# Editing an antibody Fv against a Thoeris anti-defense 2-like protein

The target was a Thoeris anti-defense 2-like domain-containing protein, or possibly one domain of it. Its site consisted mainly of strands and loops, which the antibody met through its heavy-chain complementarity-determining regions (CDRs).

Target sequence: MDIGYARDLIKQGKKAARKGWNGSNMFIYYVPAASYPPVTDVAKEAFGGEDVPYREYVALKTAQGDVATWSPSGSDFLADDWVEVTEGGN

Starting design: VH: EVQLVESGGGLVQPGRSLRLSCTASGFLFDHYNMSWVRQAPGKGLEWVAEIATEGYGGHTEYAESVKGRFTISRDDSKSIVYLQMNSLRTEDTALYYCTRVPPKPPFIPPFPPFGMSVWGKGTTVTVSS VL: DIQMTQSPSSVSASVGDRVTITCRASQSISNDLNWYQQKPGKAPKLLIYAASTLRSGVPSRFSGSGSGTDFTLTISSLQPEDFASYFCQQSYSYPITFGGGTKVEME

All structures and binding outcomes here were computed rather than measured. Residues are numbered sequentially along each chain.

## Heavy-chain G57L and F107Y

G57 in CDR-H2 had no steady contact, while F107 in CDR-H3 lay against target K15 and Y29. The predicted verdict on this variant was beneficial, and it became the running best. L57 reached target Q12, and Y107 kept the ring's contacts while hydrogen bonding to the backbone of target G13. Either addition could explain the gain.

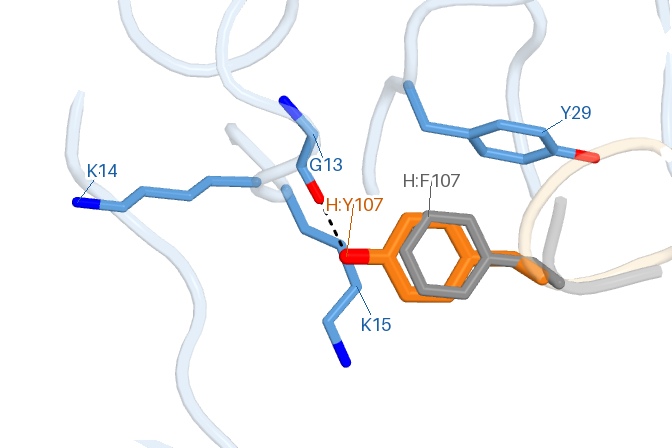
Heavy-chain F107Y, with the old side chain gray, the new one orange, and target G13, K15 and Y29 blue. The close-ups each come from a single predicted structure, whose polar contacts are dashed; the description keeps to bonds found in a majority of the models.

## Heavy-chain Y56I and P102M

Y56 in CDR-H2 rested on target P32, and P102 in CDR-H3 on target Y36. These edits were expected to lower affinity sharply. No reliable pose emerged, perhaps because an aromatic ring and a loop-stiffening proline were lost together.

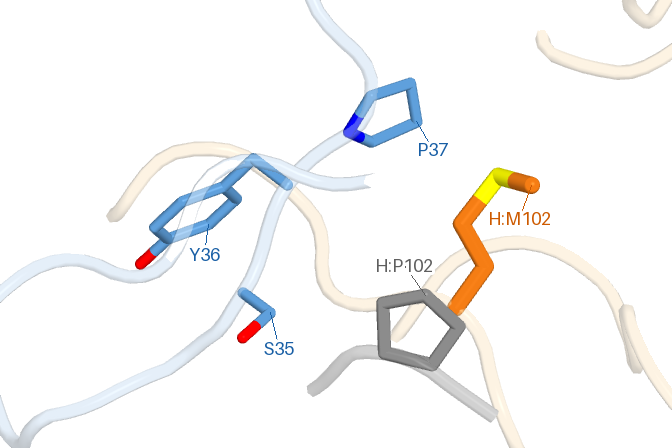
Heavy-chain P102M beside target S35, Y36 and P37.

## Heavy-chain Y32N and P103M

Y32 in CDR-H1 touched target S35 and hydrogen bonded to target D51. P103 in CDR-H3 met target A34, and its backbone bonded to target Y36. Basically, the pair pushed predicted binding far downward. The complex could not be modelled confidently, leaving the cause unresolved.

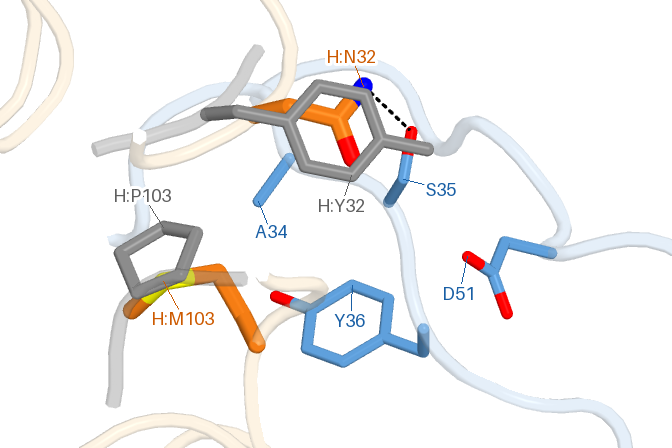
Heavy-chain Y32N and P103M with target A34, S35, Y36 and D51.

## Heavy-chain Y107L and I108L

Y107 contacted target G13, K15 and Y29. Its neighbor I108 touched target K61 and V67, with a backbone hydrogen bond to target Y29. The computed verdict was detrimental. L107 only grazed Y29 and L108 retained just V67, suggesting that the leucines fitted this surface less closely.

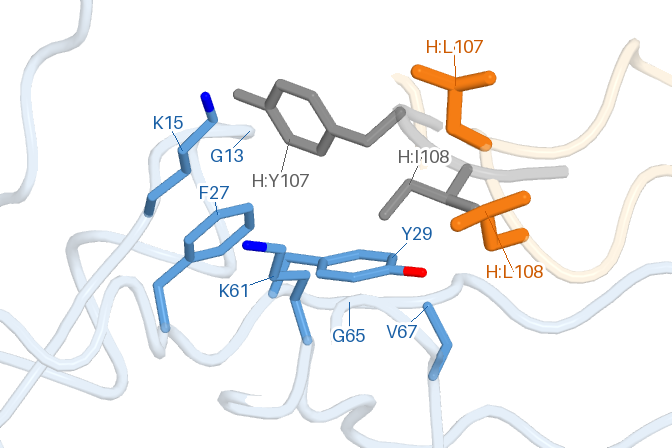
Heavy-chain Y107L and I108L among target G13, K15, Y29, K61 and V67.

## Heavy-chain H31M and P102Q

H31 in CDR-H1 lay against target A33, A34, S35 and P53, hydrogen bonding to A34 and S35, while P102 met target Y36. The edits were expected to weaken affinity greatly. There was no dependable pose. Methionine cannot reproduce histidine's hydrogen bonds, although losing the proline may also have mattered.

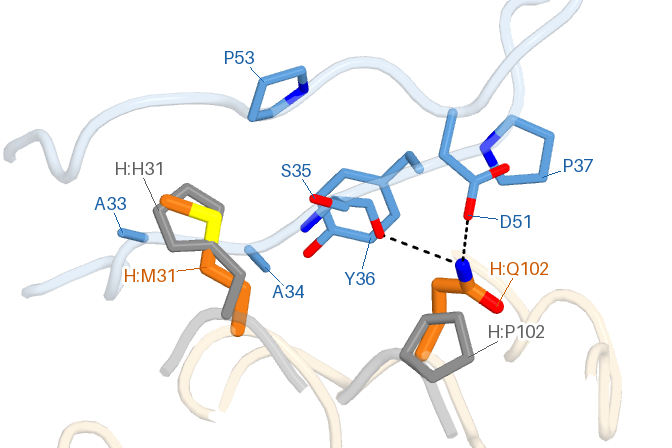
Heavy-chain H31M and P102Q near target A34, S35, Y36 and P53.

## Heavy-chain L28R and P110N

L28 in CDR-H1 brushed target S35 and P53, and P110 in CDR-H3 brushed target Y57. In essence, these edits moved predicted binding upward, and both joined the running best.

R28 settled against P53, whereas N110 had no steady contact. Heavy-chain P103 gained packing with target Y36, P106 traded contact with target V31 for a backbone hydrogen bond to target Y29, and Y107 reached target F27 but lost its bond to target G13. Arginine's reach or a resettled CDR-H3 may have helped.

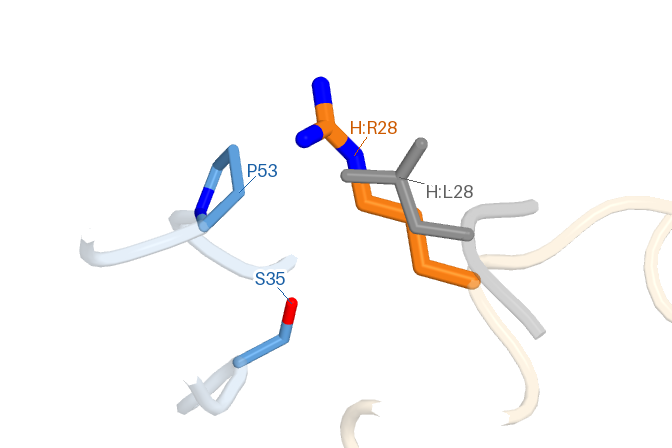
Heavy-chain L28R beside target S35 and P53.

## Heavy-chain R100N and F114L

In CDR-H3, R100 formed a salt bridge with target D51, and F114 covered target Y36 and P37. The variant was predicted to be detrimental. L114 kept both partners, but the short, neutral N100 had none, making the lost charge pair the likelier cause.

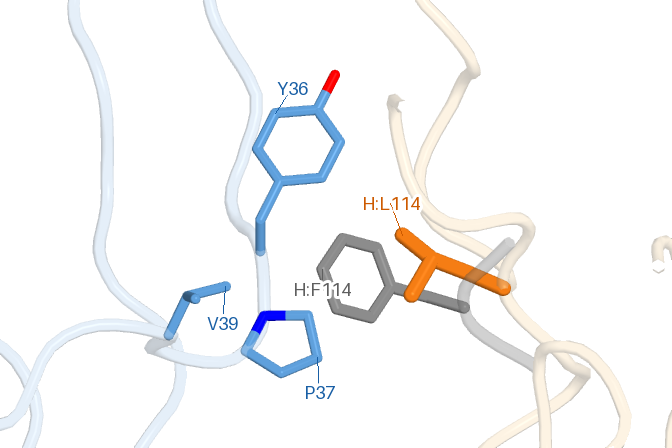
Heavy-chain F114L with target Y36, P37 and V39.

## Heavy-chain G55S and F111M

G55 in CDR-H2 skimmed target Y30 and P32, and F111 in CDR-H3 leaned on target Y36. The pair was expected to reduce affinity steeply. No convincing placement was found. Serine may have crowded the loop, or methionine may have replaced the ring poorly.

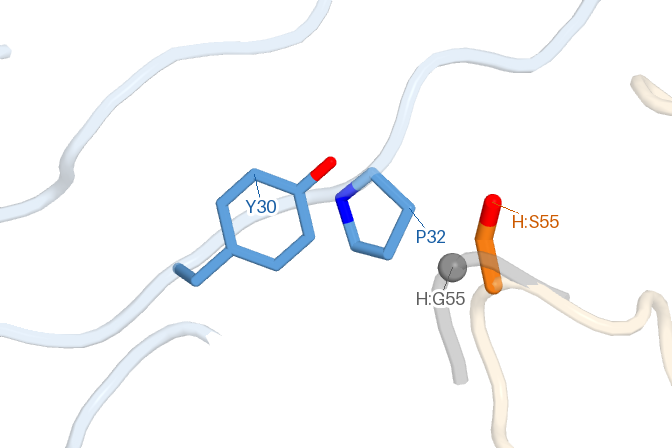
Heavy-chain G55S near target Y30 and P32.

## Heavy-chain I108Q and light-chain R55Q

Heavy-chain I108 now touched only target V67, and light-chain R55 in CDR-L2 had no stable contact. Overall, the edits drove predicted binding upward, and both were carried forward. Q108 kept V67 and hydrogen bonded to target Y29 and Y57, while heavy-chain P105 gained target V31. An amide plausibly suited the tyrosines, though light-chain Q55, still without contacts, could have contributed indirectly.

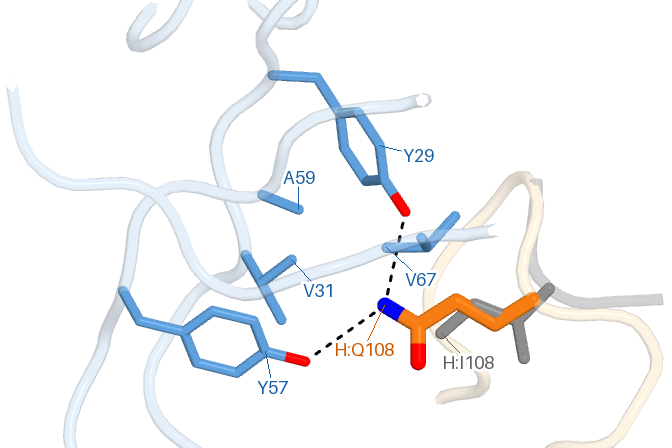
Heavy-chain I108Q among target Y29, Y57 and V67.

## Heavy-chain P102D and Y107V

P102 sat against target Y36, and Y107 against target K15, F27 and Y29. The modelled verdict was strongly detrimental. No trustworthy pose remained. A charge beside Y36 or the small valine in place of a ring could have been responsible.

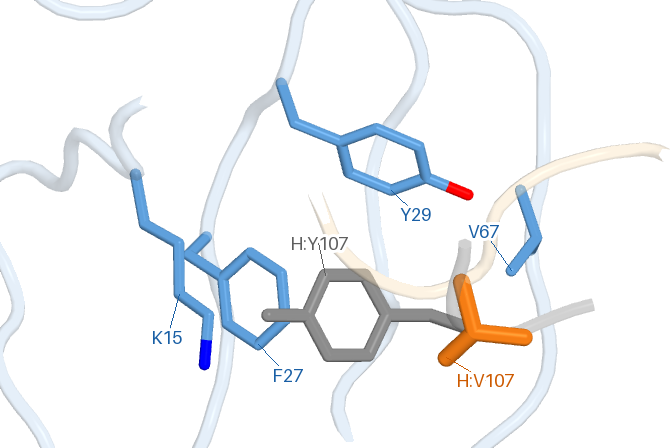
Heavy-chain Y107V with target K15, F27 and Y29.

## Heavy-chain Y107N and light-chain Y49L

Heavy-chain Y107 spanned target K15, F27 and Y29, while light-chain framework Y49 grazed target P37. These edits were expected to lower affinity substantially. L49 still grazed P37, but N107 kept only Y29, and heavy-chain P103 and Q108 lost hydrogen bonds to target Y36 and Y29, respectively. The smaller side chain at 107 probably unsettled the loop.

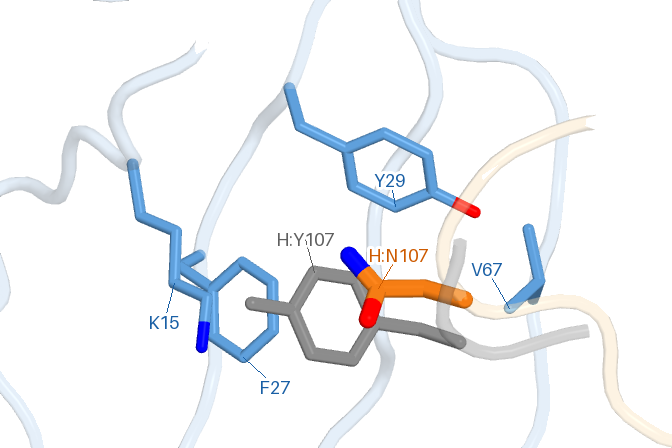
Heavy-chain Y107N beside target K15, F27 and Y29.

## Heavy-chain Y107H and F114N

Y107 occupied that same patch, and F114 covered target Y36 and P37. Basically, the pair sent predicted binding sharply downward. H107 held only target Y29, adding a backbone hydrogen bond, and N114 held only P37. The smaller, more polar side chains apparently covered too little surface.

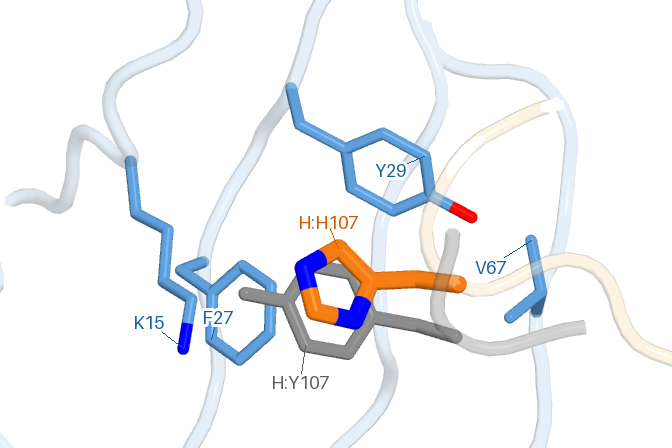
Heavy-chain Y107H near target K15, F27 and Y29.

## Heavy-chain Y32N and Y56V

Y32 engaged target S35 and D51, and Y56 rested on target P32. The variant was computed to be highly detrimental. V56 kept P32, but N32 scarcely reached S35 and lost the D51 hydrogen bond, suggesting that asparagine was too short.

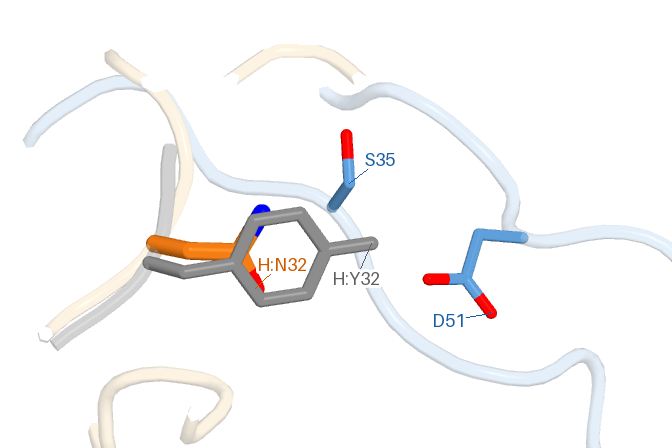
Heavy-chain Y32N with target S35 and D51.

## Heavy-chain Y32N and Y56F

Here the same tyrosines, facing target S35, D51 and P32, were replaced with a ring retained at 56. Affinity was expected to fall far below that of the running best. F56 kept P32, but N32 again lost D51, and heavy-chain Q108 lost target V67 and its bond to target Y29. Y32N was the shared suspect, although it was never tested alone.

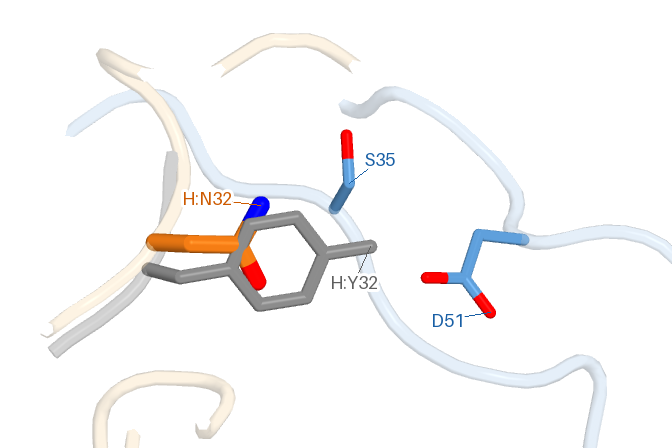
Heavy-chain Y32N beside target S35 and D51.

## Heavy-chain R28W and F111L

R28 lay against target P53, and F111 against target Y36. In short, these edits pushed modelled binding steeply downward. Both contacts survived, so local packing did not explain the drop. The effect may have been indirect, since heavy-chain P105 lost target V31, Y107 lost target K15, and Q108 lost its bond to target Y29.

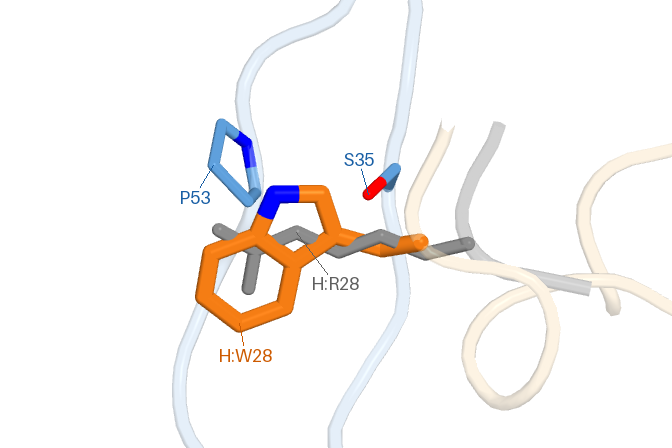
Heavy-chain R28W near target S35 and P53.

## Heavy-chain Y56F and L57V

Y56 touched target P32, and L57 touched Q12 on a target helix. The predicted verdict was severely detrimental. F56 kept P32, while V57 hardly reached Q12. Shorter reach or the missing hydroxyl may have mattered, but the contacts did not fully explain so large a loss.

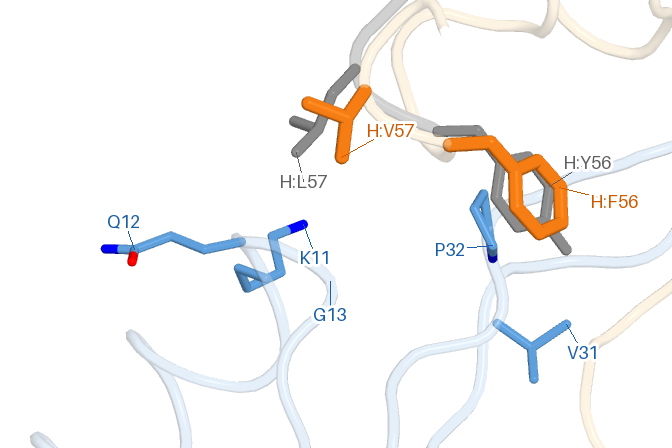
Heavy-chain Y56F and L57V with target Q12 and P32.

## The retained edits and what the target wants

The overall best carried heavy-chain L28R, G57L, F107Y, I108Q and P110N with light-chain R55Q. It was predicted to bind far better than the starting design, with moderate confidence in its interface.

Final design: VH: EVQLVESGGGLVQPGRSLRLSCTASGFRFDHYNMSWVRQAPGKGLEWVAEIATEGYLGHTEYAESVKGRFTISRDDSKSIVYLQMNSLRTEDTALYYCTRVPPKPPYQPNFPPFGMSVWGKGTTVTVSS VL: DIQMTQSPSSVSASVGDRVTITCRASQSISNDLNWYQQKPGKAPKLLIYAASTLQSGVPSRFSGSGSGTDFTLTISSLQPEDFASYFCQQSYSYPITFGGGTKVEME

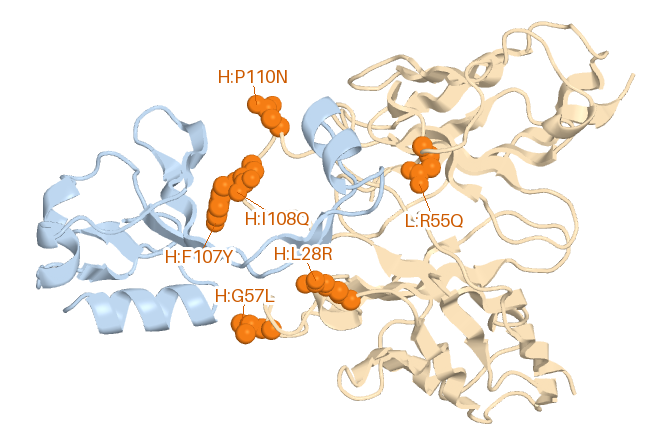
The final complex, with the target pale blue, the binder pale orange and the changed side chains as orange spheres.

The predictions favored an interface carried by the heavy chain, although paired edits left each individual preference an inference. In CDR-H3, they favored a large aromatic at 107 against target K15, F27 and Y29, an amide at 108 for target Y29 and Y57, arginine at 100 opposite target D51, and phenylalanines at 111 and 114 around target Y36. In the other loops, they favored hydrogen-bonding H31 and Y32 along target S35 and D51, arginine at 28 on target P53, tyrosine at 56 on target P32, and leucine at 57 reaching target Q12.

The predictions argued against shrinking these aromatic side chains, breaking the bonds to target D51, or replacing heavy-chain G55, P102 or P103, which probably shaped the loops.